# Editing a nanobody against an HPt domain-containing protein

The target was an HPt domain-containing protein from Croceibacter atlanticus.

Target sequence: MYNLNDIKDIANGDQEFLRTLIKTFIVEVPPDANGLSEAVENGNAALAYQYAHKLKPNLKSFGLNLDFEIGVIENWSERKTEQENAAKASLAISSTIHKVIKSLREDYSL

Starting nanobody, numbered sequentially rather than by an antibody scheme: QVQLQESGGGLVQPGGSLRLSCAASGTIANIWIIGWYRQAPGKERELVASISSGGVPYYAESVEGRFTISRDNVKNTLYLQMNSLKPEDTAMYYCRDLGRKSWGQGTQVTVSS

The two are predicted to dock like this:
């Protein structure tokens, strides 16, 4: 579901910082995912790109393997894909984020 | 892809203050978590402070209460206000985009009488 190797490298053995990074993901990622979904629903490819670009390193650092879906959103703003494909990608991103947050809360007692 | 450039380092007496700046080539508002690290001679780089895009800071225990991290999304700049400086704060200070793992070139801070 997720892989914290990159996050653990960032924390570098500091357990309080590790928990802070996980809490930050849990608290701050859902509003950005909601912003992405709303931008896609409204056909606002430029705003969707901004949210996807912001989410990309965070999602990668937690090992969510969403690079393809993020790329679909980013290509939509360049008019290389269609809104239907962006909507599918956005749904997959949101669904994965919610599952990962549930797992993180359980696994780290948050 | 994001380039970071630090400034504001220098020589200061114990008890003094300095303000470090980090200018980003991209939009700092899109950086999930950005922070300051430091490296003293013969030591590894260590986290000093970080701040999330939501403005939530984290401080190493050794600097808490003396240092304040902030970000200005309009000026596209990260700051580190360093007060009550001690000789052990002497180090090269680096700005880092933690999510993309990119580093600046560093700015030297020397605290000496």
């Amino acid at each position: 579901m997720y892989n914290l190797n990159d996050i653990k490298d960032i924390a570098n053995g500091d357990q309080e910082f590790l928990r802070t990074l996980i809490k930050t993901f849990i608290v701050e990622v859902p509003p950005d995912a909601n912003g992405l979904s709303e931008a896609v629903e409204n056909g606002n490819a430029a705003l969707a790109y901004q949210y996807a670009h912001k989410l990309k390193p965070n999602l990668k650092s937690f090992g969510l393997n969403l690079d393809f879906e993020i790329g679909v959103i980013e290509n939509w703003s360049e008019r290389k894909t269609e809104q239907e494909n962006a909507a599918k990608a956005s749904l997959a991103i949101s669904s994965t984020i919610h599952k990962v947050i549930k797992s993180l809360r359980e696994d780290y007692s948050l | 892809q994001v380039q970071l450039q630090e400034s504001g380092g220098g020589l200061v007496q114990p008890g003094g203050s300095l303000r470090l700046s980090c200018a980003a080539s991209g939009t700092i508002a899109n950086i999930w978590i950005i922070g300051w690290y430091r490296q003293a001679p013969g030591k590894e780089r260590e986290l000093v402070a970080s701040i999330s895009s939501g403005g939530v800071p984290y401080y190493a225990e050794s600097v808490e209460g003396r240092f304040t991290i902030s970000r200005d999304n309009v000026k596209n700049t990260l700051y580190l206000q360093m007060n009550s400086l001690k000789p052990e704060d002497t180090a090269m200070y680096y700005c880092r985009d933690l999510g993309r793992k990119s580093w600046g070139q560093g700015t030297q801070v020397t605290v000496s009488s």

All structures and binding outcomes described here were computed by a model, and none was measured in the laboratory.

## G54K

The first mutant put lysine in place of G54 in the binder's CDR2, whose backbone hydrogen-bonded to target E28. It came out about level with the starting design in the prediction, so the start remained the current lead. The lysine lay against E28 without that bond and came close to the target's own K54. Repulsion between the lysines may have offset any attraction to the glutamate.

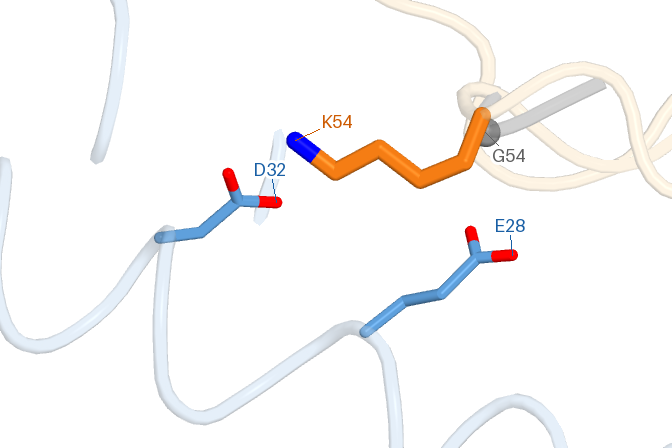
G54K near target E28 and D32, with the old side chain in gray, the new one in orange and target residues in blue. Here and below, any dashes link polar atoms that lie close in one sampled model; the description keeps to bonds found in a majority of the models.

## S52P

Binder S52, also in CDR2 and hydrogen-bonded to target E28, became proline. This mutant underperformed the current lead in silico. Proline rested against target T24 and E28 but had no hydroxyl to donate a hydrogen bond. A new bond between binder W32 and target N58 apparently did not make up for the loss.

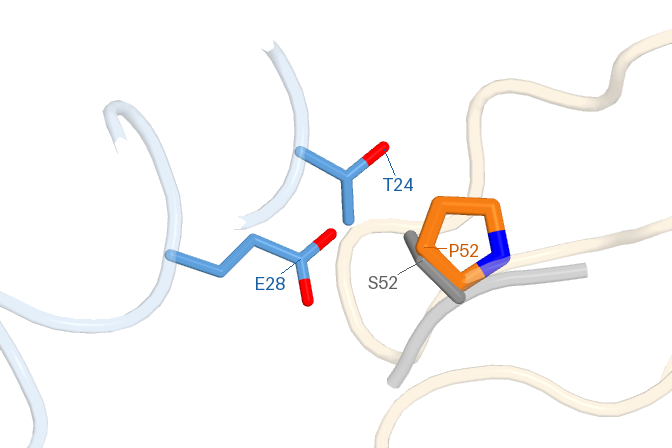
S52P beside target T24 and E28.

## S52Y

Tyrosine next replaced the same serine, moving the hydroxyl that had bonded to target E28 to the end of an aromatic ring. By the model, the mutant was far less likely to bind than the current lead. The ring touched target T24 and E28 without a hydrogen bond, while binder G54 lost its bond to E28 and binder W32 its contact with T24. The added bulk probably displaced these neighbors.

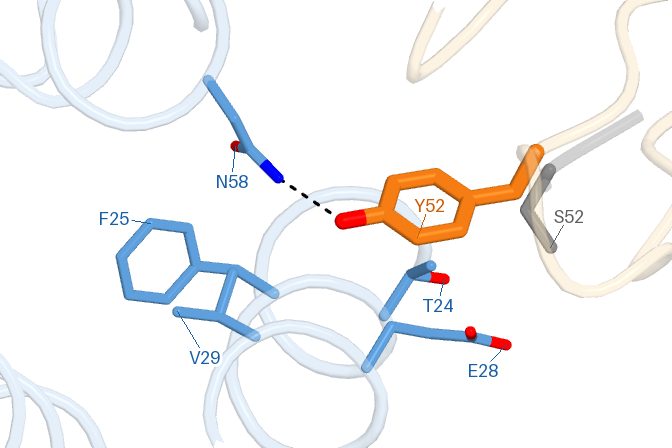
S52Y among target T24, F25, E28, V29 and N58.

## S52T

Threonine at binder position 52 kept a short hydroxyl side chain like the one bonded to target E28 and added a methyl group. It came out far behind the current lead in the prediction. The bond to E28 survived, alongside contacts with target T24 and E28. In CDR3, however, R100 lost touch with target P57 and K101 lost its salt bridge to target D6. The extra branch may have shifted how the nanobody sat.

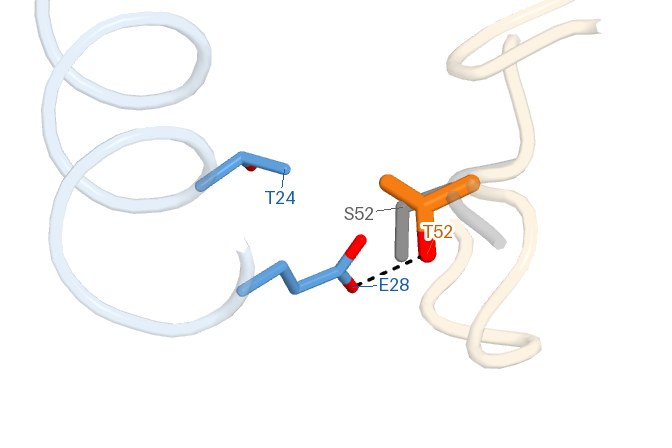
S52T with target T24 and E28.

## Y58S+R100Y

Binder Y58 in CDR2, changed here to serine, had covered target E16, F17 and T20 and hydrogen-bonded to target D14 and the F17 backbone. R100 in CDR3, changed to tyrosine, had touched target P57 and bonded to the backbone of target H53. The pair underperformed the current lead by a wide margin in silico.

Serine only grazed F17 and T20, and Y100 kept just the P57 contact, although binder K101 gained a salt bridge to target D9. Losing the Y58 ring was a plausible cause, but the two edits could not be separated.

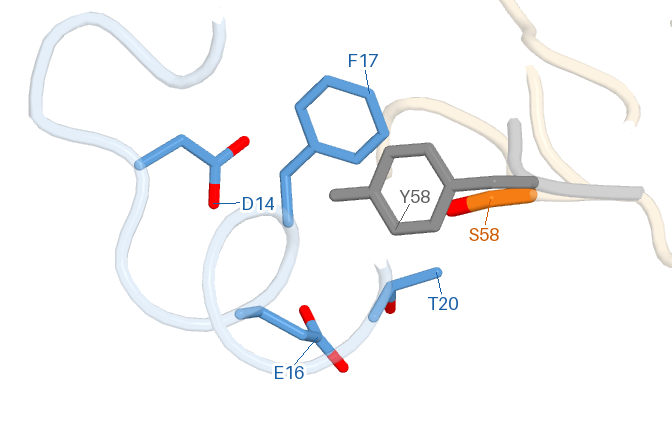
Y58S facing target D14, E16, F17 and T20.

## S50D

Aspartate replaced S50, a CDR2 residue that lay against target F17. The model rated this mutant much less likely to bind than the current lead. It could not place the nanobody reliably, so there were no new contacts to interpret. A likely problem was the cost of stripping water from a charged group next to a nonpolar ring.

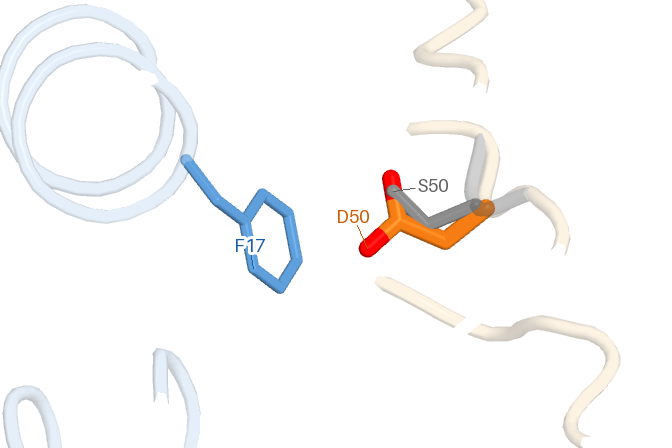
S50D near target F17, with the mutant laid onto the earlier design's pose.

## N30Q

N30 in the binder's CDR1 only brushed target K54, and glutamine lengthened it by a methylene group. The mutant outperformed the current lead in silico and took its place. Q30 hydrogen-bonded to the backbone of target Q50, suggesting that the longer side chain brought its amide within reach of a partner.

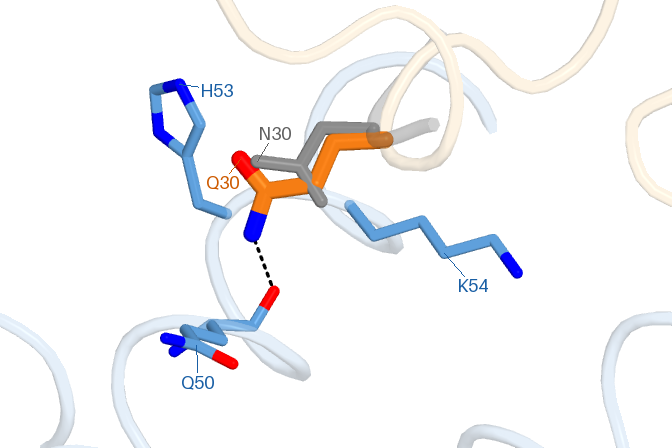
N30Q alongside target Q50, H53 and K54.

## W32L

With N30Q carried forward, leucine replaced W32 in CDR1, whose rings had contacted target I7, T24, N58 and F62. This mutant came out ahead in the prediction and became the current lead.

Leucine kept only the T24 and N58 contacts, but others appeared elsewhere. The backbones of binder S53 and G99 hydrogen-bonded to target E28 and S61, respectively, and binder K101 settled against target D6. The smaller side chain may have let the other loops seat more closely.

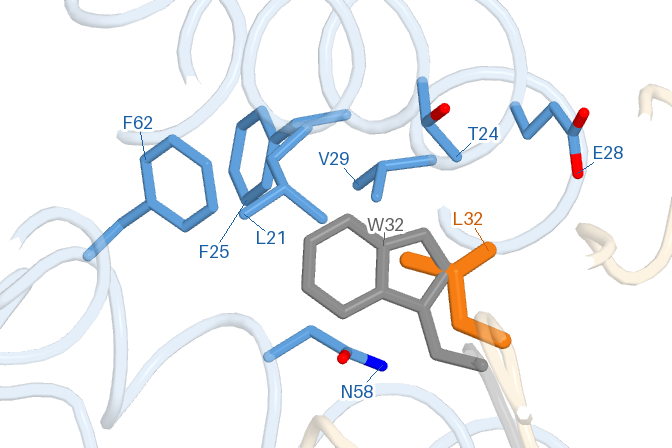
W32L among target residues including T24, E28, N58 and F62.

## Q30L

In the current lead, binder Q30 now lay against target K54 and hydrogen-bonded to its backbone. Changing it to leucine made little difference in silico, and glutamine was kept. Leucine leaned on target Q50, while binder S53 gained a hydrogen bond to target K54. These contacts seemed an even trade, implying that a side-chain hydrogen bond from position 30 was dispensable.

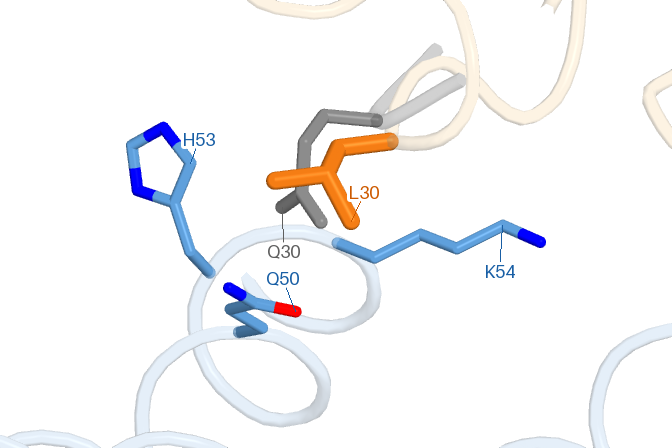
Q30L near target Q50, H53 and K54.

## I33F+R96P

Phenylalanine replaced I33 in CDR1, which rested on target L21 and T24, and proline replaced R96 in CDR3, which had no lasting target contact. The mutant fell far behind the current lead in the prediction.

F33 kept both contacts and reached target F62, while P96 still had no stable partner. Elsewhere, binder Y58, G99 and R100 lost their respective interactions with target D14, S61 and P57. The larger ring could have wedged the surfaces apart, or proline could have reshaped CDR3.

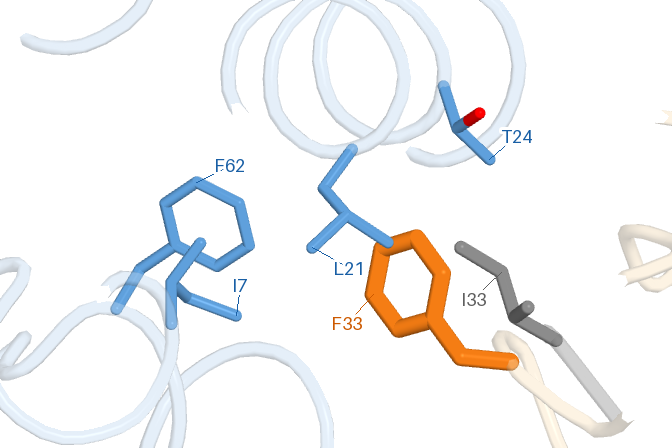
I33F with target I7, L21, T24 and F62.

## Y58A

Binder Y58, hydrogen-bonded to target D14 and lying across target E16, F17 and T20, was trimmed to alanine. By the model, binding became far less likely than for the current lead, and no dependable bound arrangement emerged. Since this edit stood alone, it suggested that the tyrosine anchored this part of the interface.

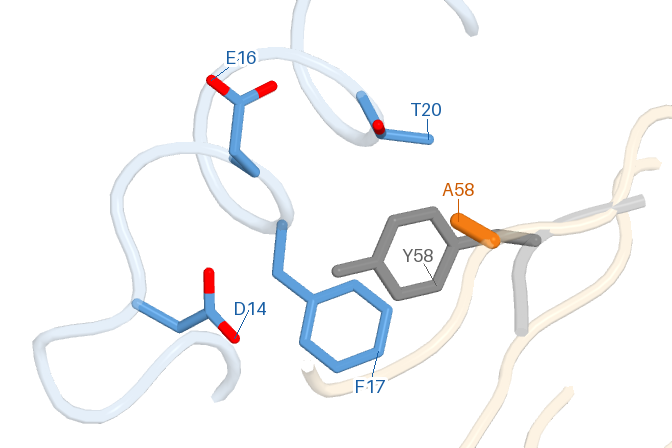
Y58A opposite target D14, E16, F17 and T20.

## Q30N+P57T

Binder Q30, which touched target K54 and bonded to its backbone, reverted to asparagine. The binder's own P57, a CDR2 residue with no consistent target contact, became threonine. Together the edits underperformed the current lead in silico. N30 still touched K54 but lacked the bond, and T57 found no steady partner. This agreed with the earlier preference for glutamine, though removing proline might also have loosened CDR2.

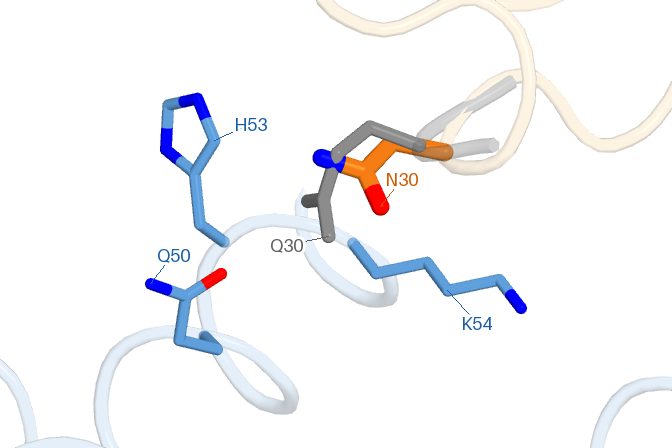
Q30N beside target Q50, H53 and K54.

## S52G

Glycine removed the side chain through which binder S52 hydrogen-bonded to target E28. The prediction put this mutant far behind the current lead. G52 made only glancing contact with target T24 and E28, while binder L32 gained contact with E28. Given the other substitutions here, the position seemed to need both a hydroxyl and a small, unbranched shape. The contacts did not explain why proline had cost the least.

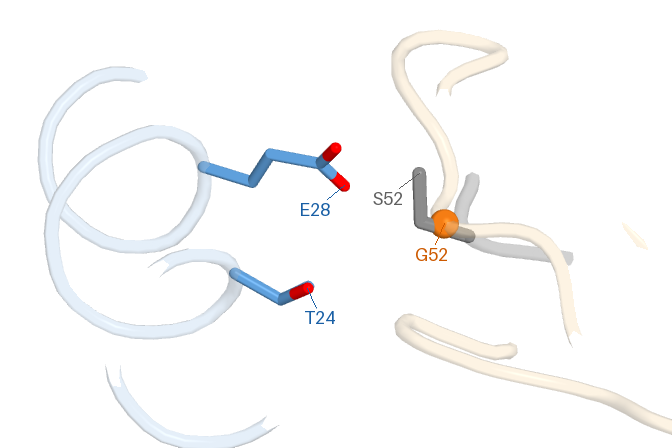
S52G next to target T24 and E28.

## S53Y+L98P

S53 in CDR2, bonded to target E28 through both backbone and side chain, became tyrosine. L98 in CDR3, nestled against target I10 and F17, became proline. In silico, the mutant greatly underperformed the current lead.

Y53 touched target E28 and K54 and bonded to target D32 instead, while P98 contacted target I7 and I10 but not F17. CDR1 gained contact with target F25 and backbone bonds to target N58, yet binder Y58, G99 and R100 lost their links to target D14, S61 and P57. Either edit could have driven this rearrangement.

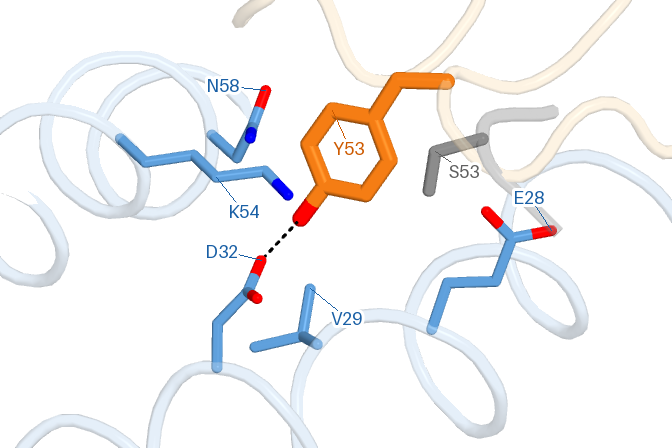
S53Y among target E28, V29, D32, K54 and N58.

## V56Y+R100G

Tyrosine replaced V56 in CDR2, which scarcely reached target E28. Glycine replaced binder R100, which lay on target P57 and bonded to the backbone of target H53. The model found the pair far less likely to bind than the current lead. Y56 still only skimmed E28, G100 held no stable contact, and binder G99 lost its bond to target S61. A less anchored, more flexible CDR3 was a plausible explanation, although neither edit was tested alone.

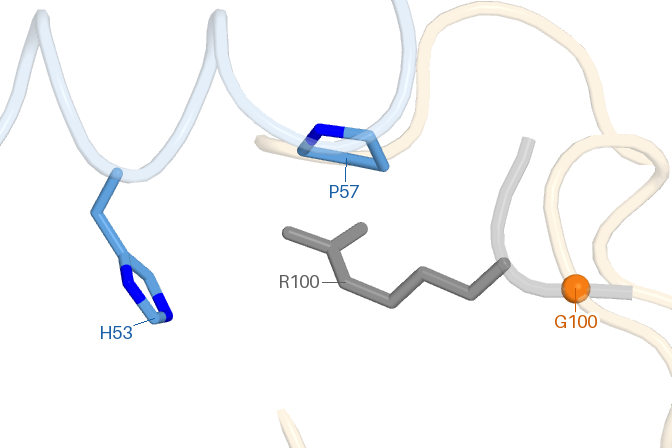
R100G near target H53 and P57.

## L98V+G99I

Two neighbors in CDR3 changed together: L98, in contact with target I10 and F17, became valine, and G99, whose backbone bonded to target S61, became isoleucine. The mutant outperformed the current lead in silico, and both edits were carried forward.

V98 retained the F17 contact, and I99 exchanged the S61 bond for packing against target P57. Binder K101 shifted its packing from target D6 to I10. Nonpolar contact spread along the loop may have explained the gain, but neither edit could be credited separately.

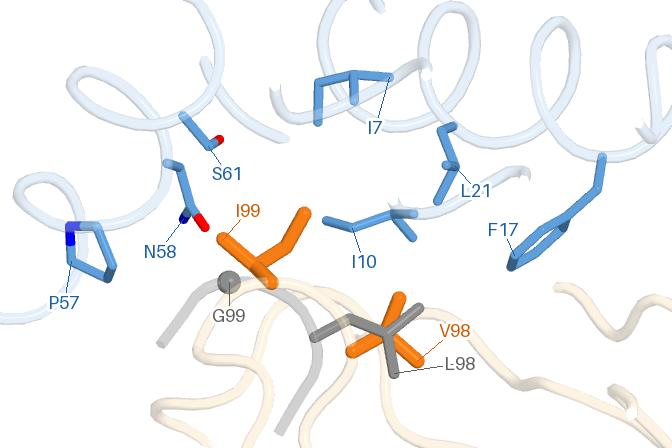
L98V+G99I with target residues including I10, F17, P57 and S61.

## Y58I+I99S

Isoleucine replaced binder Y58, still bonded to target D14 and resting on target E16, F17 and T20. Serine replaced binder I99, which touched target P57. This mutant came out far behind the current lead in the prediction, and the model could not settle on how it docked. Both edits probably removed useful packing, and the result echoed the earlier replacements of Y58.

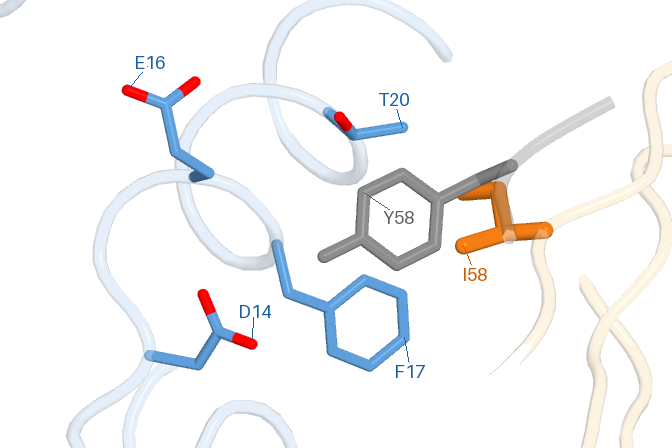
Y58I beside target D14, E16, F17 and T20.

## N30Q+W32L+L98V+G99I

The best design overall combined these four edits. It far outperformed the starting nanobody in silico, and its interface was predicted with confidence.

Final sequence: QVQLQESGGGLVQPGGSLRLSCAASGTIAQILIIGWYRQAPGKERELVASISSGGVPYYAESVEGRFTISRDNVKNTLYLQMNSLKPEDTAMYYCRDVIRKSWGQGTQVTVSS

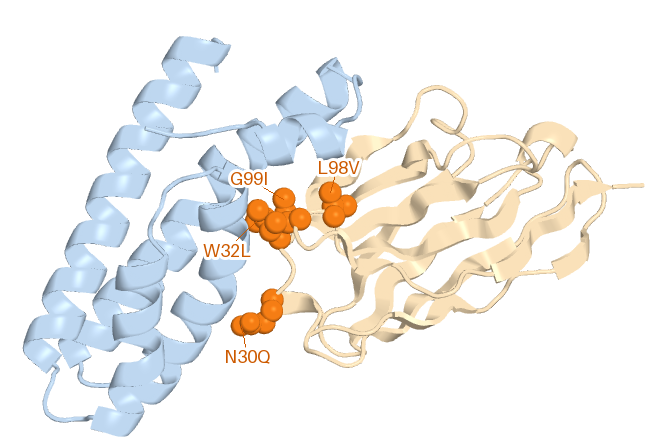
The whole final complex, with the target in pale blue, the binder in pale orange and side chains that differ from the start as orange spheres.

## What the predictions favored against this target

In CDR2, the predictions favored small residues around target E28, with binder S52, S53 and G54 all hydrogen-bonding to it. They also favored tyrosine at binder position 58, bonding to target D14 while covering target E16, F17 and T20. Binder L47, S50 and V98 gave F17 further uncharged neighbors.

In CDR1, moderate aliphatic side chains suited the target, with L32 against target T24 and N58 and I33 against target L21 and T24. Glutamine and leucine served about equally at binder position 30. In CDR3, the favored arrangement paired nonpolar V98 and I99, set I99 and R100 against target P57, and offered the positive charge of K101 to target D6 and D9.

The predictions argued most clearly against replacing binder S52, even with threonine, removing Y58, or putting an acidic residue at position 50. Prolines in CDR3, aromatic rings at binder positions 33, 53 and 56, and loss of R100 also appeared in disfavored mutants, but only alongside other edits, so those cautions were less certain.